# Mutating a nanobody against an Arenimonas PepSY domain-containing protein

The target is a PepSY domain-containing protein from Arenimonas: MNLRHTPLALVLVLAAGSVAAQSVNGPADVESKLRAAGYTEVRDVEFDDGLWEAEVRAADGRWHDVAIVAADGELLDARGGRPLLTAAEITARLQAAGYATITDLELDDAIWEADAVAADGRRVEIRLNGHTGAVIDVEDDR

The starting nanobody, numbered sequentially along its chain: QVQLVESGGGLVQAEGSLRLSCLVSGDIFSNNPVGWYRQAPGKQREFVARIGRKGRLSYADSVRGRFTISKDNSKKTLYLQMGSLQPEDTAVYYCRLKDGIRYWGQGTQVTVSS

In silico complex, binder last:
Amino acid sequence: MNLRHTPLALVLVLAAGSVAAQSVNGPADVESKLRAAGYTEVRDVEFDDGLWEAEVRAADGRWHDVAIVAADGELLDARGGRPLLTAAEITARLQAAGYATITDLELDDAIWEADAVAADGRRVEIRLNGHTGAVIDVEDDR
Amino acid sequence: QVQLVESGGGLVQAEGSLRLSCLVSGDIFSNNPVGWYRQAPGKQREFVARIGRKGRLSYADSVRGRFTISKDNSKKTLYLQMGSLQPEDTAVYYCRLKDGIRYWGQGTQVTVSS
Repeated sequence: MNLRHTPLALVLVLAAGSVAAQSVNGPADVESKLRAAGYTEVRDVEFDDGLWEAEVRAADGRWHDVAIVAADGELLDARGGRPLLTAAEITARLQAAGYATITDLELDDAIWEADAVAADGRRVEIRLNGHTGAVIDVEDDR
Repeated sequence: QVQLVESGGGLVQAEGSLRLSCLVSGDIFSNNPVGWYRQAPGKQREFVARIGRKGRLSYADSVRGRFTISKDNSKKTLYLQMGSLQPEDTAVYYCRLKDGIRYWGQGTQVTVSS
């Protein structure tokens, strides 16, 4: 069974005054979260494979895609000025997590995608938050 | 300017097969993610299958093992081979191309009768 394994996005609740990550469960949550992040023009909210996608209007009047990871509410915006991790940084994080043979790294908007071999020897495809390096999901490769 | 045109939908009995096509008019087909989405009446549009920029194939769990996505860059055409169709697969199927924003086709109806 070829199941996309979202690692239990271990939403670790930190007791020391941190705001806990919250899942996003519908278009109204998406619009609310984007407006709270300062986006005033939002359109075309849609769920796609664990991500809430939307289009937002930049200060220059151009529309661009953003996404919110449904499981933890993290905002992905390649054009929002927040830095993205480099391929080398993503590779190092995956190696530290026990993945080997990391190849075919591709940055698509604010998401890193990679092929790797998991510690148990499975060939997998991995999506990572490009801002934080957190694993979004892991899928067995065909 | 950029247009996506789906075809190949229709009425089919359960356990039957259909092949959908999506012709993309424009030079952005080969280098951008393309995929299939579907919307049943009264439901939100949902992901079905996608070919990533580097050729990665992704499928929704509900169709994995029954549907096969492919494309032909020379014909600017995206395909969805649908097998073992069930009544729950009844929906309008949409082709999507993503290049900084999302481009949608008009959709093709697939109806699976029991």

However plausible they look, the structures and binding effects described here are computed predictions, not measurements.

## Mutant 1: K54R and I101E

In the starting design, our template, CDR2's K54 forms a salt bridge with target D104 and a backbone hydrogen bond with E106. CDR3's I101 rests against target E55.

The mutant's predicted affinity sinks below the template's. It has no reliable placement on the target, so its contacts cannot be read. Arginine preserves the charge at 54, whereas glutamate at 101 would put an acid beside an acid, which seems the likelier problem.

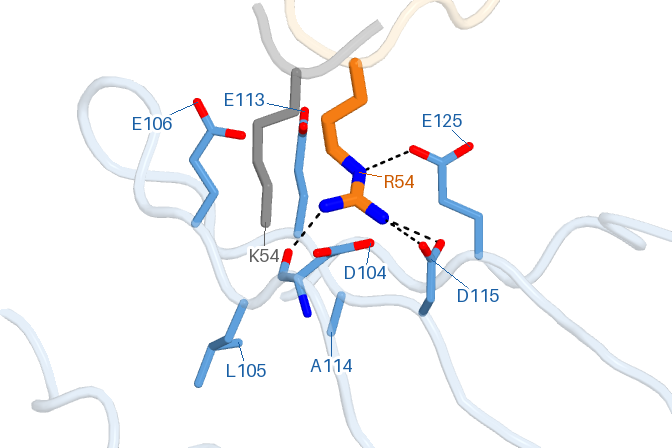
K54R near target D104 and E106, with the old side chain gray, the new one orange and target residues blue. Each close-up shows one of several predicted models, with close polar atoms joined by dashes; the discussion ignores those that don't recur across predictions.

## Mutant 2: G52Y and K54R

Both mutations lie in CDR2. G52 has no steady contact with the target, while K54 holds target D104 and E106.

Binding is predicted to be impaired, and the complex is poorly defined. Enlarging two nearby side chains may crowd the loop, but neither can be blamed individually.

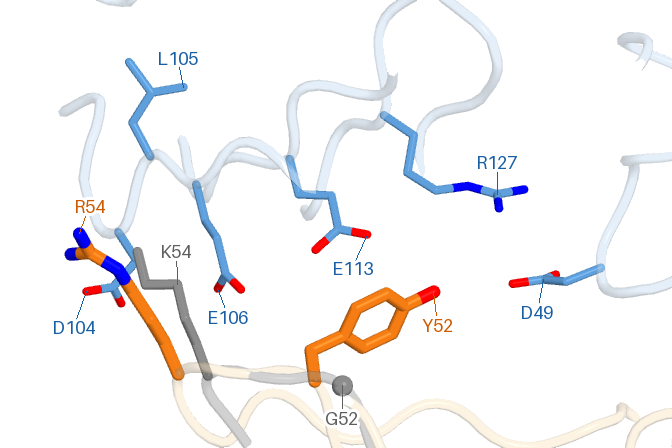
K54R and G52Y, with target D49, D104, E106 and R127.

## Mutant 3: Y59D and G100K

Y59, at the end of CDR2, makes no consistent target contact. G100 in CDR3 hydrogen-bonds to target D65, backbone to backbone.

This mutant is predicted to bind worse, and no trustworthy pose emerges. Lysine may restrict a backbone that needs glycine's freedom, and aspartate adds negative charge against an acidic target.

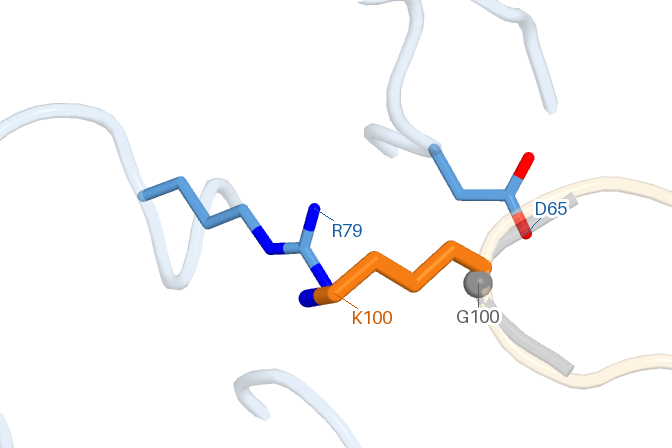
G100K laid onto the template's pose, with target D65 and R79.

## Mutant 4: P33V and Y59L

P33 in CDR1 only grazes target D108, and Y59 has no regular partner.

With these mutations, the nanobody's predicted binding is essentially unchanged, and the template stays. V33 still grazes D108, and L59 just brushes target E139. Both positions seem peripheral enough to accept these hydrophobic replacements.

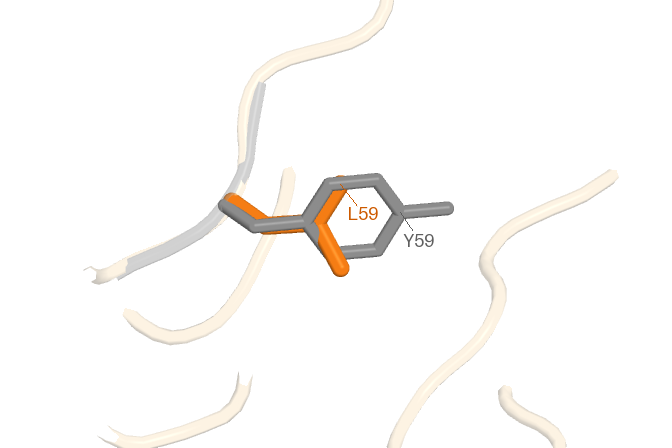
Y59L, with the old binder laid onto the new pose and no target residue close enough to draw.

## Mutant 5: L57F and R96Y

L57 in CDR2 lightly contacts target E125. R96, at the base of CDR3, forms salt bridges with target D48 and E53.

Computed affinity falls below the template's, and the binding mode is unresolved. Tyrosine cannot replace arginine's charge between those carboxylates, a more obvious cost than the added bulk at 57.

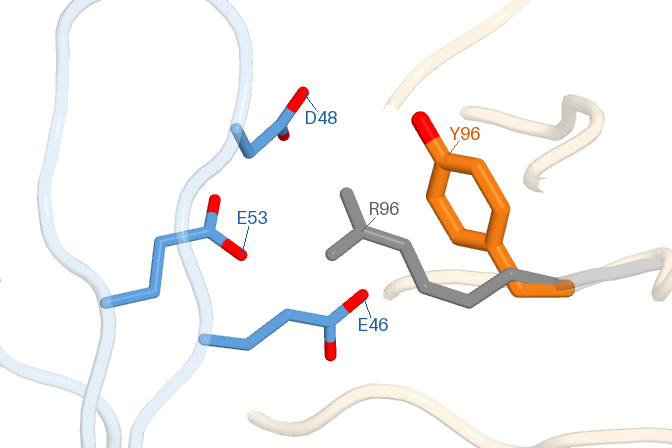
R96Y laid onto the template's pose, with target E46, D48 and E53.

## Mutant 6: R56Y and L57E

R56 in CDR2 pairs with target E113 and D115, hydrogen-bonds to the backbone of A114 and lies against E125. Its neighbor L57 just reaches that same glutamate.

In terms of binding, the mutant is predicted to be weaker, with no dependable pose. Removing a cation and adding an anion probably makes the loop a poorer match for this acidic patch.

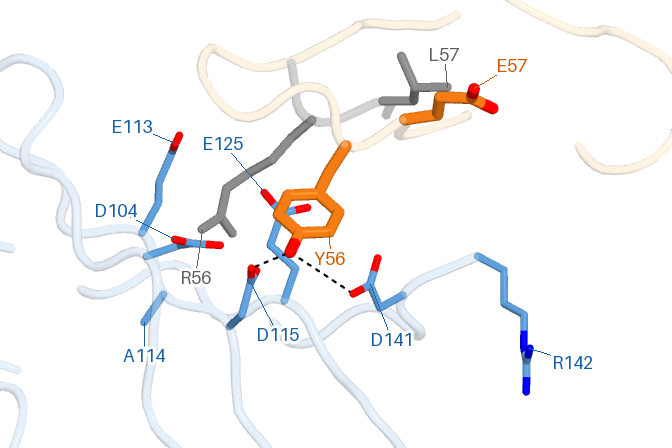
R56Y and L57E, with target E113, A114, D115 and E125.

## Mutant 7: R50N and R102W

R50 in CDR2 bridges target D48 and D49, though it sits near the target's R127. R102 in CDR3 pairs with target E46, E55 and D65 and hydrogen-bonds to the backbone of D44.

The mutant is expected to bind the target less well, and the model cannot place it with confidence. Neutralizing both arginines presumably costs more than any relief from repulsion by R127.

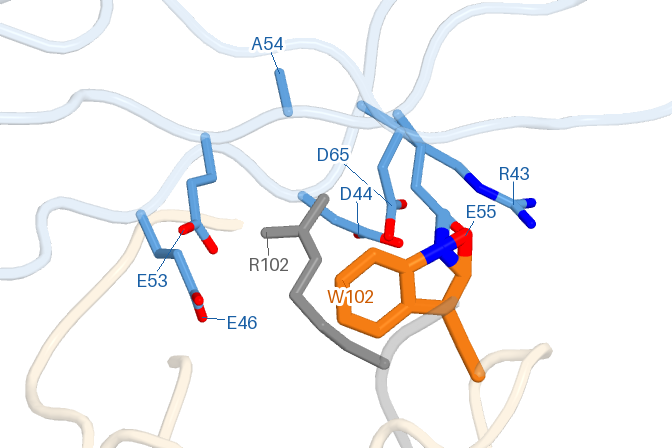
R102W among target D44, E46, E55 and D65.

## Mutant 8: K54R and R102H

K54 engages the target at D104 and E106, and R102 sits among target E46, E55 and D65.

Carrying this pair, the nanobody is expected to bind more weakly than the template. Its pose is uncertain. Histidine is shorter than arginine and mostly neutral, so it would be a poor substitute among those acids, though its effect is not isolated.

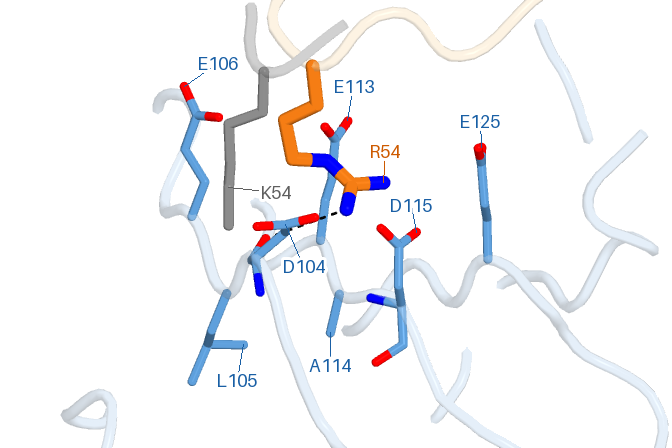
K54R, with target D104, E106, E113 and D115.

## Mutant 9: K54Q and G100S

K54 supplies the salt bridge to target D104, and G100 the main-chain hydrogen bond to target D65.

Predicted affinity drops below the template's, and no convincing complex forms in the model. Glutamine gives up the charge, and even serine narrows the backbone conformations open to glycine. Either could be responsible.

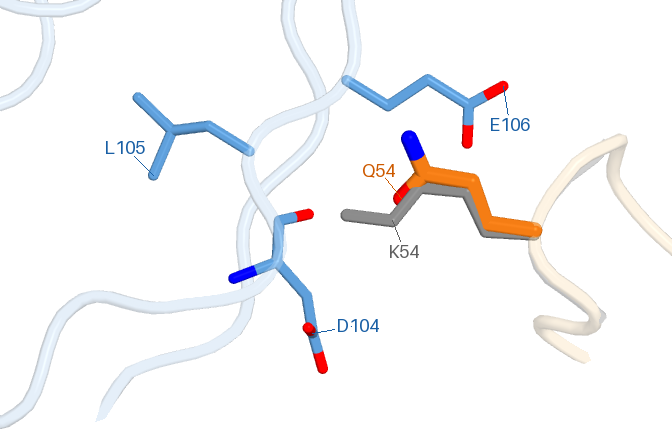
K54Q laid onto the template's pose, with target D104, L105 and E106.

## Mutant 10: P33Q and G52Y

P33 makes only glancing contact with target D108, and G52 has no steady partner.

Predicted binding is greatly improved, and this mutant becomes the template. The pose shifts: Y52 lies against target D48 and hydrogen-bonds to it, while Q33 skims the same residue. Framework Y37 moves its hydrogen bond from target D48 to E46, and framework R45 gains a salt bridge to target D44. The nanobody's R50 picks up target E46 and escapes R127.

The gain plausibly comes from this better register of charges, with tyrosine adding both surface and a hydrogen-bond donor. G52Y was also in mutant 2, however, so its effect seems to depend on its company, and the credit belongs to the pair.

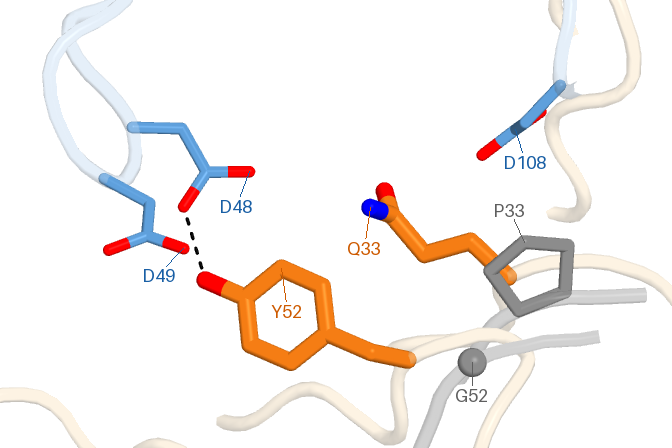
G52Y and P33Q, with target D48, D49 and D108.

## Mutant 11: I101N and R102G

In the new template, I101 only brushes target W63 and D65. R102 pairs with target D65, leans on E55 and hydrogen-bonds to the backbone of D44.

This mutant is predicted to bind far worse, and it has no well-defined pose. Glycine removes the whole side chain that spans those residues, likely a greater loss than isoleucine's light contacts.

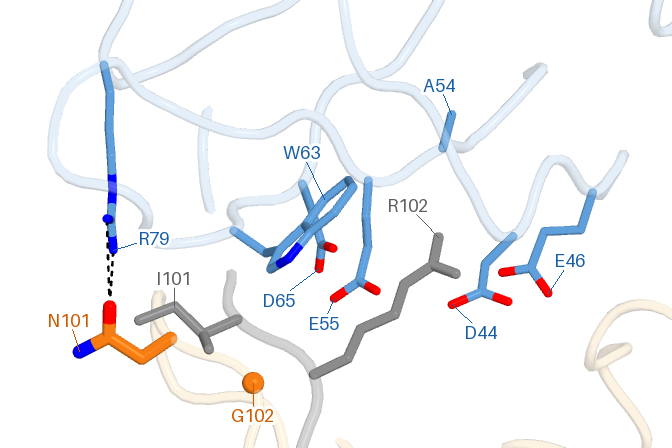
R102G and I101N, with target D44, E55, W63 and D65.

## Mutant 12: Y52N and R96Y

Y52 sits against target D48 and hydrogen-bonds to it, and R96 now forms a salt bridge with target E46.

With both replaced, the nanobody is predicted to be severely impaired. N52 only grazes target E125, and Y96 finds no steady partner. The nanobody's Y37 loses its hydrogen bond to target E46, its K98 loses the bridge to target E53, and its R45 ends up near target R43. Losing the hold on D48 and E46 together seems to unsettle the wider interface.

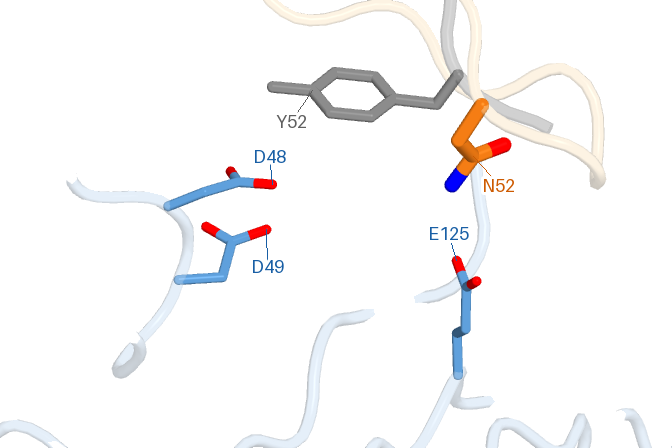
Y52N, with target D48, D49 and E125.

## Mutant 13: K54R and G100S

In this template K54 pairs with target E106 and lies along E113. G100 retains its backbone hydrogen bond to target D65.

The mutant's modelled affinity sinks far below the template's. The pose shifts, yet R54 bridges target E106 and E113 and hydrogen-bonds to the backbone of D104. S100 keeps the bond to D65 and adds one to target R79. These contacts look favorable and do not explain the loss; backbone strain at 100 is one possibility.

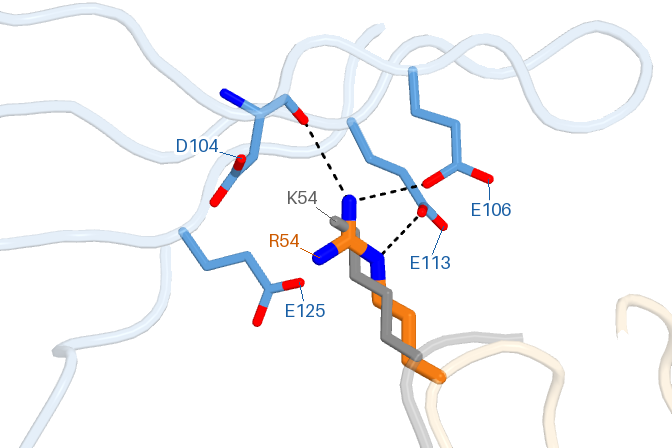
K54R, with target D104, E106, E113 and E125.

## Mutant 14: R53S and R102K

R53 in CDR2 forms salt bridges with target E106 and E113 and rests on D108. R102 links target D65, E55 and the backbone of D44.

Binding is computed to be much weaker, with no reliable pose. Serine has neither the reach nor the charge to engage the glutamates. Lysine keeps the charge at 102 but lacks arginine's broad hydrogen-bonding head, so both mutations may contribute.

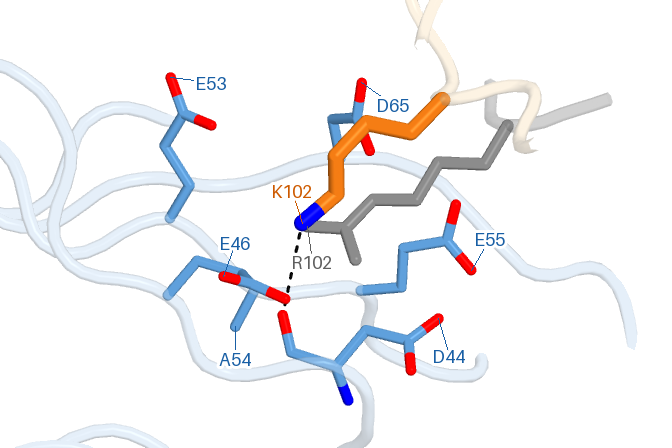
R102K, with target D44, E55 and D65.

## Mutant 15: R50I and R96D

R50 bridges target E46 and D48, and R96 shares E46 with it.

The mutant is predicted to bind far less well, and its placement is unresolved. One cation becomes hydrophobic and the other becomes an acid, which would likely turn attraction around E46 into repulsion.

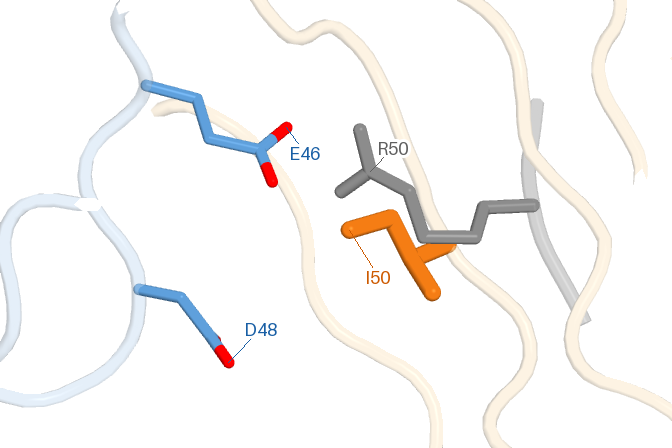
R50I, with target E46 and D48.

## Mutant 16: G100Q and R102F

G100 and R102 both hold target D65, the glycine through its backbone and the arginine through a salt bridge.

Carrying these mutations, the nanobody is expected to bind much more weakly than the template. The model gives no credible pose. Phenylalanine offers bulk without charge at an acidic site, and glutamine may distort the neighboring backbone.

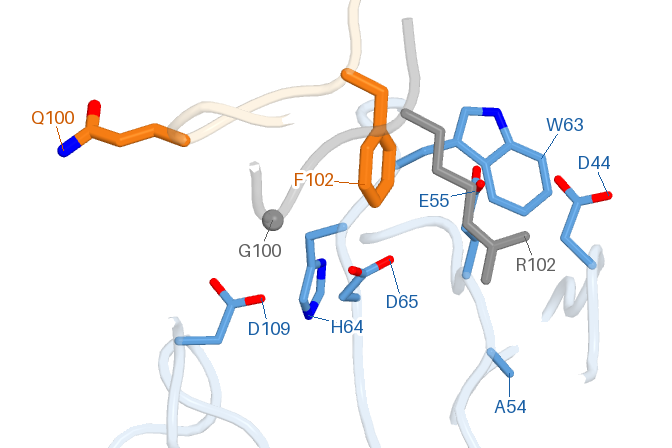
R102F and G100Q, with target D44, E55 and D65.

## Mutant 17: G100I and R102G

Here again G100 pairs with the main chain of target D65, while R102 reaches target D44, E55 and D65.

Predicted affinity falls far below the template's, and the complex is ill defined. A beta-branched residue at 100 and a glycine at 102 probably reshape CDR3, besides removing its salt bridge to D65.

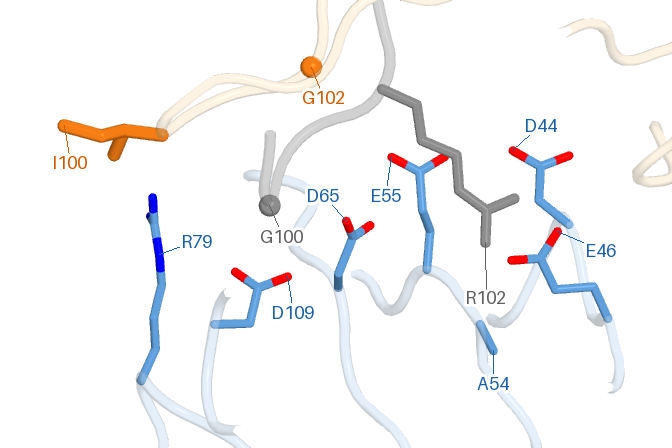
R102G and G100I, with target D44, E55, D65 and R79.

## Mutant 18: K54R and I101F

K54 pairs with target E106 and rests against E113. I101 makes only marginal contact with target W63 and D65.

Predicted binding is much improved, and both mutations are kept. R54 forms salt bridges with target D115 and E125, stays against E113 and hydrogen-bonds to the backbone of D104. F101 nestles against target R62, H64 and R79, and the nanobody's Y103 gains a hydrogen bond to R62.

An aromatic ring suits arginine and histidine side chains, whose flat groups can stack against it. Every earlier mutant with K54R fared worse in the predictions, which suggests that F101 makes the difference, but neither mutation is tested alone.

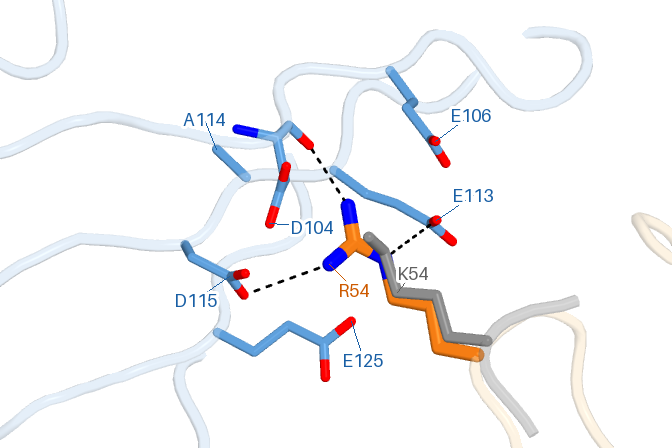
K54R, with target D104, E113, D115 and E125.

## The best design and what the target favors

Mutant 18 is the best overall. It carries P33Q, G52Y, K54R and I101F, has a confidently modelled interface, and is predicted to bind far better than the starting nanobody.

Its sequence is: QVQLVESGGGLVQAEGSLRLSCLVSGDIFSNNQVGWYRQAPGKQREFVARIYRRGRLSYADSVRGRFTISKDNSKKTLYLQMGSLQPEDTAVYYCRLKDGFRYWGQGTQVTVSS

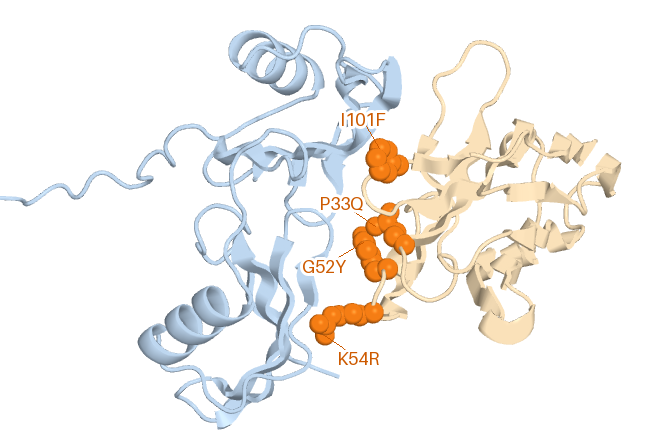
The whole final complex, with the target pale blue, the nanobody pale orange and the side chains that differ from the start as orange spheres.

The predictions favor long, positively charged side chains spread across the target's acidic strands and loops. The nanobody's R50 and R96 meet target E46, with R50 also reaching D48. R53 and R54 cover target E106, E113, D115 and E125. In CDR3, K98 pairs with target E53 and R102 with target D65, while at other points R45 and R56 engage target D44 and D49.

Aromatic residues are favored where they have specific partners: tyrosines at 37 and 52 hydrogen-bond to target E46 and D48, and phenylalanine at 101 lies against target R62, H64 and R79. Position 100 is best left as glycine, its backbone bonded to target D65, since every mutant that replaces it is predicted to bind worse.

The predictions argue against adding acids to the binding loops or giving up the arginines at 50, 53, 96 and 102, where even lysine at 102 appears only in a losing mutant. Because all mutations come in pairs, these preferences are inferences, and G52Y and K54R show that a substitution is best judged together with its partners and the pose they produce.